# Substitutions in a minibinder against a Knr4/Smi1-like protein

The target is a Knr4/Smi1-like domain-containing protein from *Microlunatus parietis*.

Target sequence: MLEVDAREPASELQIAEVESALGFQLPEAYRSWLKATNGAEVPQDTPVPGTEGNGLFSEFEPVERLPMVRAYEGSDVIPRDYVAVNIGDGGAVAIKVRGDDIGSVWWADFDQAELLGIADGSSQEIMRRLADNWDEFLALDFED

Starting binder sequence: SLTPAEKETNQDIATAFKYFLKLAAAKGITLDQISDFLISQFRALGKTEEELDEALEGAEDEEDSLHKIFAYLFKKHPRETLKAAKEFLKNN

Structure prediction before any mutation:
Amino acid sequence: MLEVDAREPASELQIAEVESALGFQLPEAYRSWLKATNGAEVPQDTPVPGTEGNGLFSEFEPVERLPMVRAYEGSDVIPRDYVAVNIGDGGAVAIKVRGDDIGSVWWADFDQAELLGIADGSSQEIMRRLADNWDEFLALDFED
Amino acid sequence: SLTPAEKETNQDIATAFKYFLKLAAAKGITLDQISDFLISQFRALGKTEEELDEALEGAEDEEDSLHKIFAYLFKKHPRETLKAAKEFLKNN
């Protein structure tokens, strides 16, 4: 279970305004988490499960920062069917928001994107599935 | 002309700027404070007055000028710009 330092909870209005600006709805489990926690700080360099220590992160962004995070990751790496919810070391945690398996949680491997020369945000090869939904993701074992 | 990917990047940055302004306004941060922040960040990243003039080319008003500086910084130094913007909003 991931231990977090919670932020000021997001209101329904804040979430809806961000969804309108992004052009898609956030999956329900993540949306509900935002209303309770709205992002979080976690232990520095928390390892992402299943990345063999190559993926690390230290926070999740509050909903109101997602447009800035998307402007950062929209620099041609992450496919547009995903939304990044943080920027870590070597990648980002992202949630699938369009297509099949909406609500699934993935790691976008920026180091692999660099190795492959990806600059157009079109490659699924950098995406590693972490969980089927946000609640399952938070229940994973995040070892120090 | 702009590619589809460049158009999407420009839209993402425009949306990011809109939300940056909204978050700043909710905290009572003025456009003058935002201007000072953006110009200070521009200079802290070693950008020249010529680069600032280039970024501001075609600006229609003050808010458009700030948008152009923000966009320039995000395009040239995305990680540093995101970090600085988050700290600015947190510290005010």

All structures and binding outcomes here are computed predictions, and none was checked by experiment.

## Trial 1: F20E and K22D

Together, F20E and K22D in the binder's first helix were predicted to destabilize the complex greatly. F20 had rested against target M68, and K22 had formed a salt bridge with target E17. The variant could not be placed reliably on the target, plausibly because one new carboxylate faced a nonpolar side chain and the other a like charge. The starting sequence remained the working design.

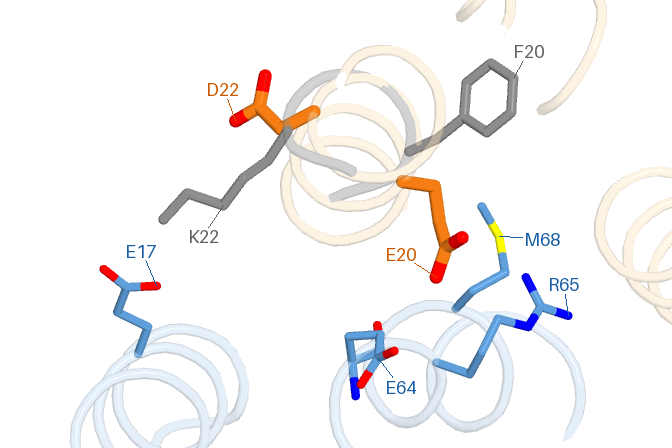
F20E and K22D near target E17, E64, R65 and M68, with old side chains in gray, new ones in orange and target residues in blue. Dashes in these pictures mark polar contacts in a single prediction; the description keeps to bonds found in a majority of the models.

## Trial 2: A16M and K86N

Combining A16M in helix 1 with K86N in helix 5 gave a much poorer predicted binder, and neither was kept. A16 had sat against target M68, while K86 had paired with target E59 and E61. No dependable binding mode emerged. Methionine may have crowded a snug site, and neutral asparagine could not replace lysine's salt bridges.

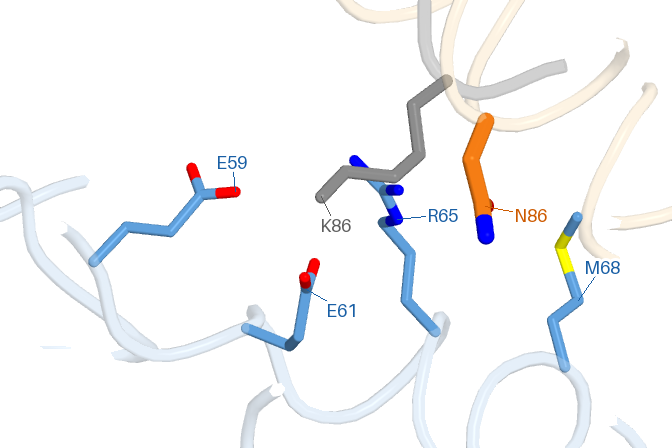
K86N with target E59, E61, R65 and M68.

## Trial 3: P78Q and A85L

The helix 5 substitutions P78Q and A85L were expected to reduce affinity and were dropped. P78 had leaned on target Y72, and A85 had only grazed target M68. With the variant's placement uncertain, the contacts did not reveal whether losing proline's rigid ring or adding leucine's bulk mattered more.

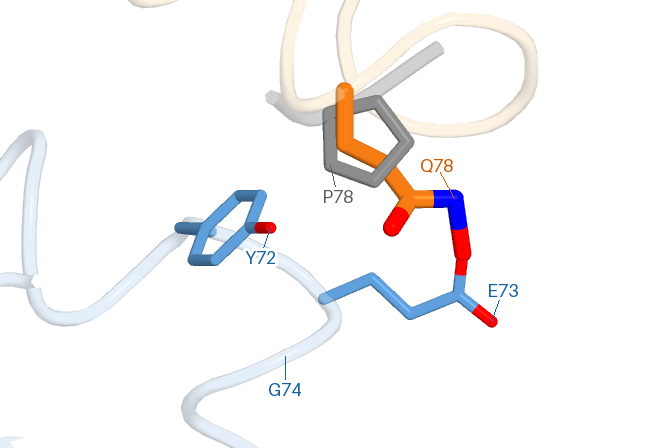
P78Q with target Y72, E73 and G74.

## Trial 4: Y19D and L23V

Predicted affinity fell sharply with Y19D and L23V, both in helix 1, so the working design stood. Y19 had hydrogen-bonded to the backbone of target E17 and V18 while covering V18, A21 and P67. L23 had touched target E64. The variant had no trustworthy pose, but a short, charged aspartate seems ill suited to replacing a ring on that nonpolar patch. Valine's share of the loss was unknown.

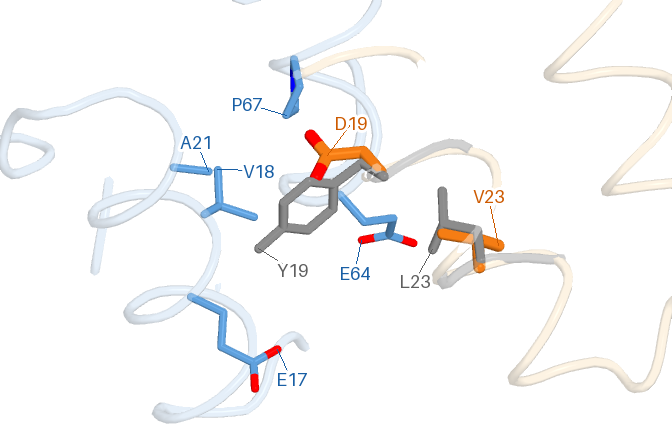
Y19D and L23V overlaid on the earlier design's pose, with target E17, V18, A21, E64 and P67.

## Trial 5: D12Y and L23N

D12Y and L23N in helix 1 were predicted to destabilize the complex severely and were discarded. D12 had lain against target R70 and A71 and formed a salt bridge with target R80, while L23 had met target E64. The model could not settle on a docked position. Tyrosine removed a complementary charge and added bulk, a possible cause, though asparagine could also have contributed.

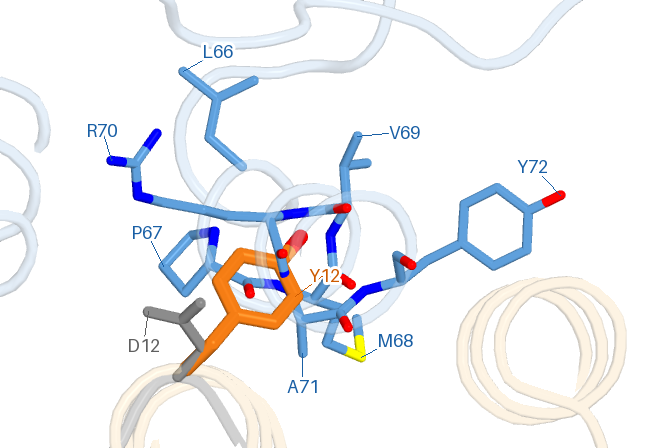
D12Y overlaid on the earlier design's pose, with target P67, M68, R70, A71 and Y72.

## Trial 6: E8R and I13A

A far poorer predicted binder resulted from E8R and I13A in helix 1, and both were rejected. E8 had made a salt bridge with target R80, whereas I13 had scarcely reached target A71. Although the new arrangement was unresolved, arginine could have repelled R80, and shrinking I13 might have loosened the binder's own packing.

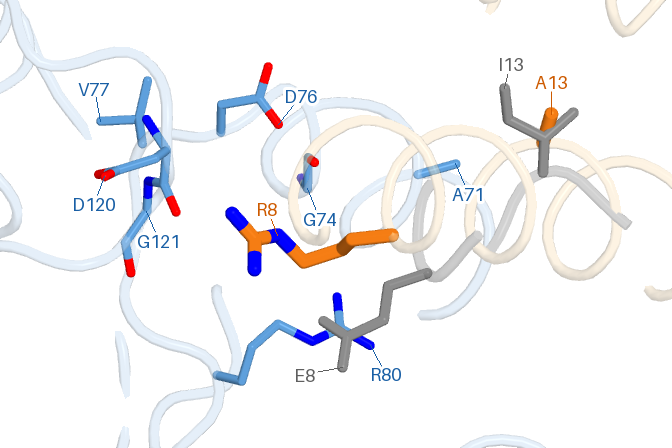
E8R and I13A overlaid on the earlier design's pose, with target A71, G74, D76 and R80.

## Trial 7: D12N and K90I

D12N in helix 1 and K90I in helix 5 were expected to reduce affinity, leaving the working design unchanged. K90 had made no lasting target contact, so the loss of D12's salt bridge to target R80 was the more obvious suspect. Asparagine keeps aspartate's shape without its charge. However, the variant had no reliable pose, and D12N was never tried alone.

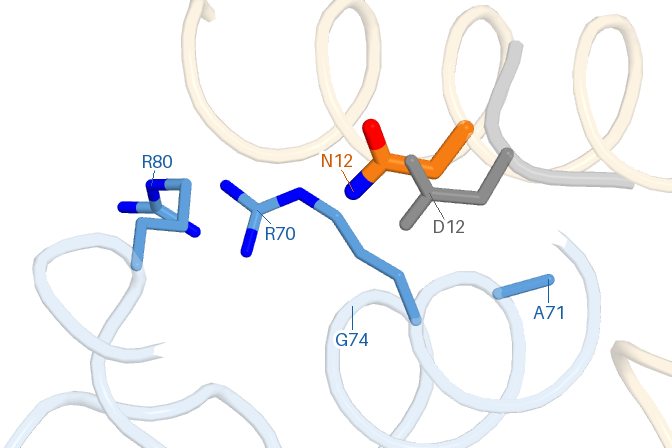
D12N with target R70, A71, G74 and R80.

## Trial 8: A16M and F74Y

Pairing A16M in helix 1 with F74Y in helix 4 was predicted to destabilize the complex greatly, and the pair was set aside. A16 had touched target M68, and F74 had nestled against target A71 and Y72. Both substitutions enlarged side chains already in contact, and no clear binding mode was found. Alongside trial 2, this suggested limited room at position 16, although tyrosine's hydroxyl might also have fitted badly.

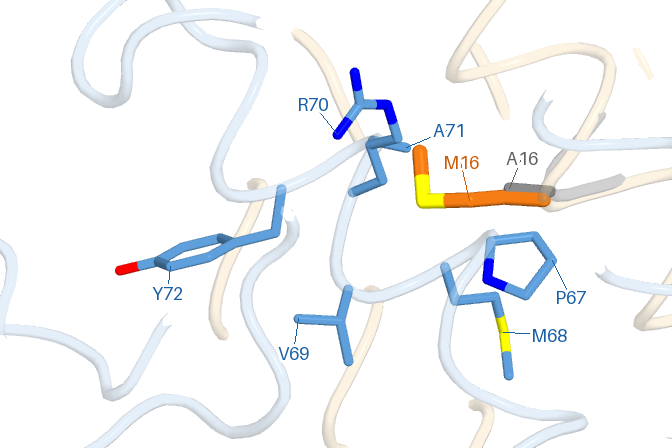
A16M overlaid on the earlier design's pose, with target P67, M68, A71 and Y72.

## Trial 9: F74H and R79A

With F74H in helix 4 and R79A in helix 5, the design became a much poorer predicted binder, so neither was retained. Both original residues had lain against target Y72, and R79 had also hydrogen-bonded to it. The variant's position was uncertain, but a smaller, more polar ring and a short alanine probably covered that tyrosine less well.

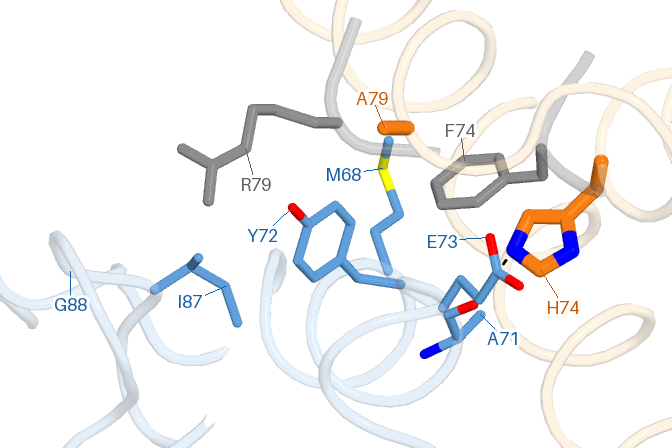
F74H and R79A with target M68, A71, Y72 and E73.

## Trial 10: L23E

L23E in helix 1 was expected to enhance affinity and entered the working design. Leucine had rested against target E64, whereas glutamate formed a salt bridge with target R65. Binder K86 also lost its contact with R65, ending a close approach of like charges, while binder Y19 gave up its hydrogen bond to target V18. Better charge matching probably explained the gain. The valine and asparagine tried here earlier could not have made this bridge.

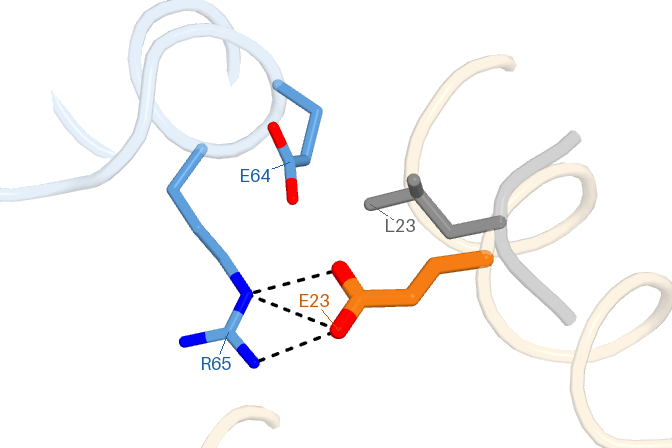
L23E with target E64 and R65.

## Trial 11: K22N

On its own, K22N in helix 1 was predicted to destabilize the complex severely, and lysine stayed. K22 had formed a salt bridge with target E17, and without it the binder had no convincing pose. Asparagine is shorter and uncharged, so this result, consistent with trial 1, pointed to a need for a long, positive side chain.

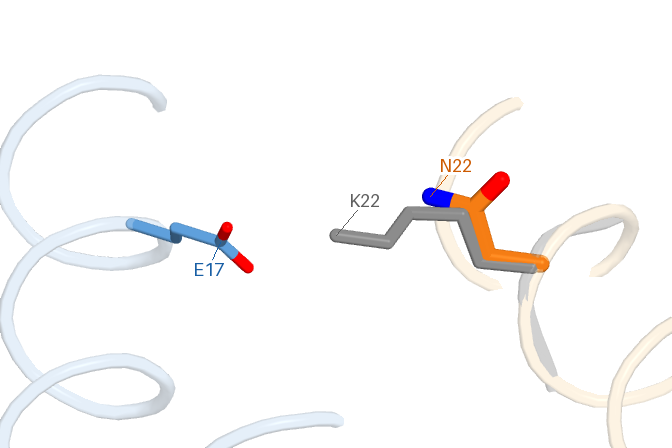
K22N overlaid on the earlier design's pose, with target E17.

## Trial 12: E8Q and L89F

E8Q in helix 1 and L89F in helix 5 produced a better predicted binder, and both were carried forward. Glutamine still lay against target R80 but lost the salt bridge. F89, like the leucine before it, only brushed target R65 and M68. Elsewhere, binder Y19 gained contact with target E64, and binder F70 with M68. The substituted residues' own contacts did not explain the gain, but the salt bridge at position 8 appeared dispensable.

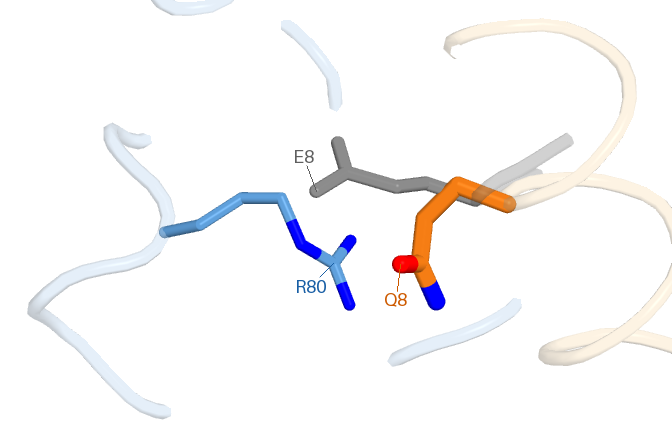
E8Q with target R80.

## Trial 13: T15V and L82F

T15V in helix 1 and L82F in helix 5 were predicted to stabilize the complex and joined the working design. T15 had by then touched only target P67, while valine, with a methyl replacing the hydroxyl, also reached target A21. F82 kept leucine's contacts with target M68 and Y72 and extended to V69 and I87. Binder A85 settled against M68 as binder F20 and F70 drew away. Fuller nonpolar packing was the likely benefit, though it could not be credited to either substitution alone.

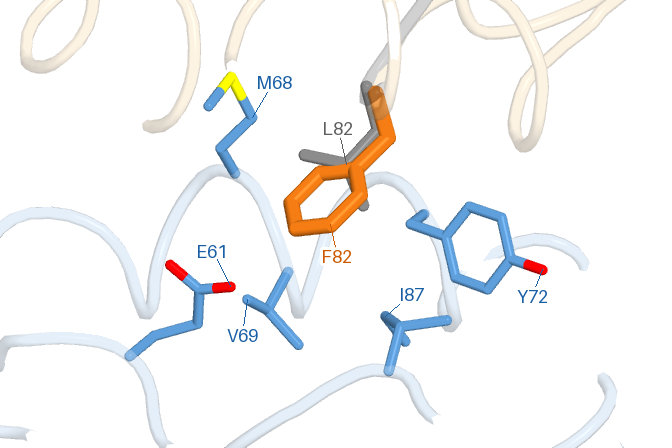
L82F with target E61, M68, V69, Y72 and I87.

## Trial 14: F82N and A85Y

The helix 5 pair F82N and A85Y was expected to reduce affinity greatly and was not adopted. N82 still touched target Y72 but no longer reached M68, V69 or I87. Y85 kept alanine's contact with M68 and added target R65, while binder K86 stopped lying against target E61. New contacts from binder F70 to M68 and binder P78 to target E73 apparently could not compensate. A small polar residue at 82 probably left the hydrophobic patch underfilled.

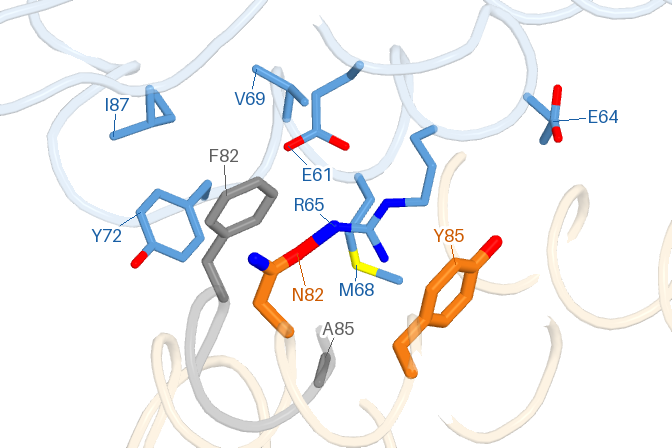
F82N and A85Y with target R65, M68, V69, Y72 and I87.

## Trial 15: F20L and F82N

F20L in helix 1 with F82N in helix 5 made a far poorer predicted binder, and both phenylalanines stayed. The variant could not be docked with confidence. F20 had only skimmed target M68, whereas F82 had spanned target M68, V69, Y72 and I87. As in trial 14, losing that ring seemed the likelier cause, though F20 might have supported the binder's fold.

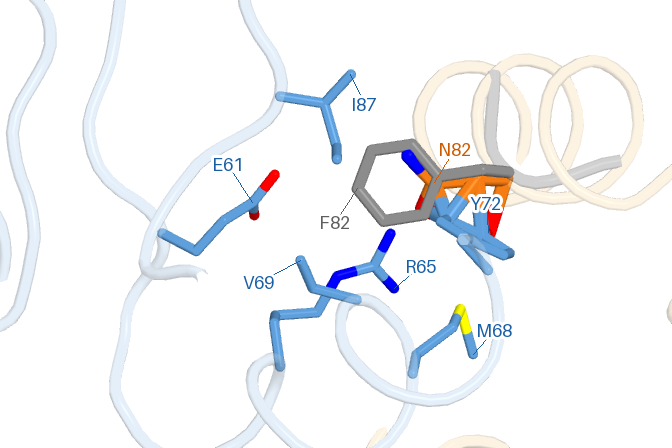
F82N with target M68, V69, Y72 and I87.

## Trial 16: R79M

R79M in helix 5 left predicted affinity essentially unchanged, so the working design kept arginine. R79 had by then lost its hydrogen bond to target Y72 and simply lay against it, as methionine also did. A long side chain therefore seemed to matter more than charge, which would also fit the loss in trial 9.

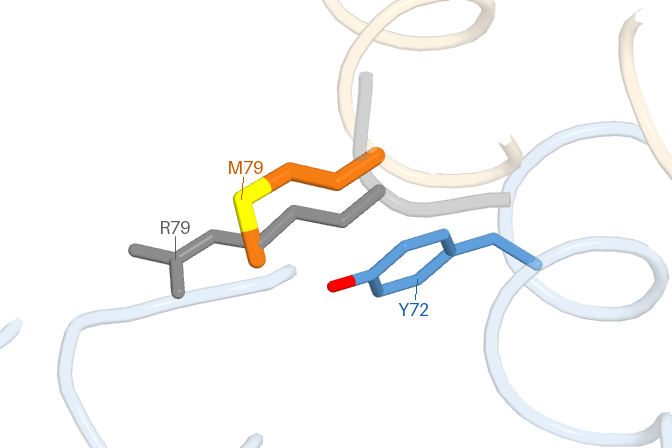
R79M with target Y72.

## Trial 17: Q8W and F82V

Q8W in helix 1 and F82V in helix 5 were predicted to destabilize the complex greatly and were rejected. Q8 had touched target R80, and F82 had covered the patch around target M68 and I87. No reliable pose remained. Valine is nonpolar but probably too short to span that patch, and bulky tryptophan may have added to the loss.

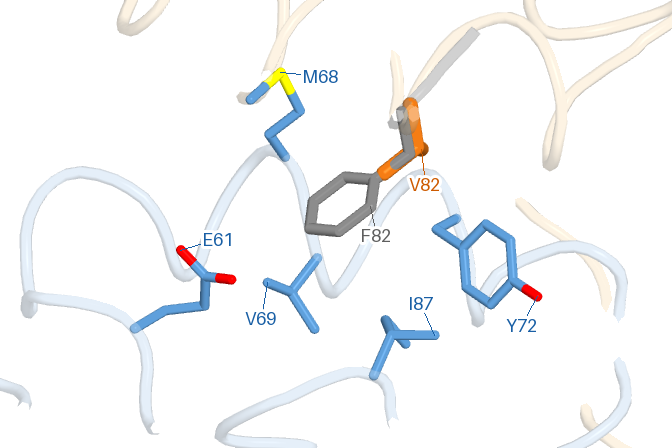
F82V overlaid on the earlier design's pose, with target M68, V69, Y72 and I87.

## The final design

The best design came from trial 13 and carried E8Q, T15V, L23E, L82F and L89F. It was a far better predicted binder than the starting sequence, with a confidently modelled interface.

Final binder sequence: SLTPAEKQTNQDIAVAFKYFLKEAAAKGITLDQISDFLISQFRALGKTEEELDEALEGAEDEEDSLHKIFAYLFKKHPRETFKAAKEFFKNN

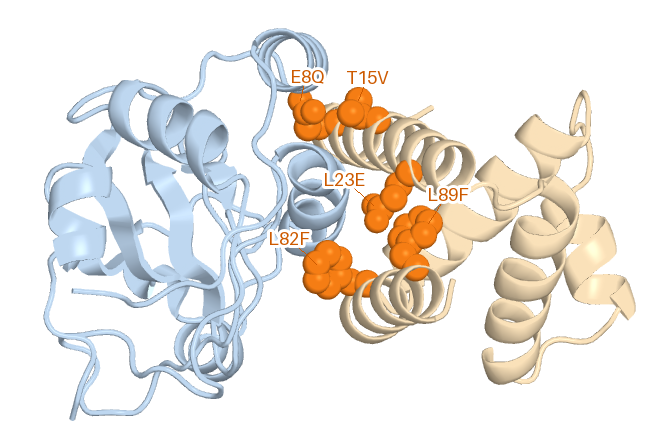
The final complex, with the target in pale blue, the binder in pale orange and side chains that differ from the start as orange spheres.

## What the predictions favor

The predictions favor nonpolar packing around target M68 and Y72. Binder F74 and F82 supply aromatic rings there, with F82 also reaching target V69 and I87, while A16 and A85 provide small side chains against M68. Binder V15 and Y19 cover target A21 and P67, and Y19 adds a hydrogen bond to the target's E17 backbone.

Around this core, the predictions favor complementary charges: binder K22 with target E17, E23 with target R65, D12 with target R80, and K86 with target E59 and E61. Position 8 accepts neutral glutamine, and position 79 accepts either arginine or methionine.

The changes to avoid are loss of the positive charge at binder position 22, small or polar residues at 19, 74 and 82, extra bulk at 16 and 85, arginine at 8, and neutral residues at 12 and 86. Only the warning at 22 rests on an isolated substitution, and the others are inferred from pairs.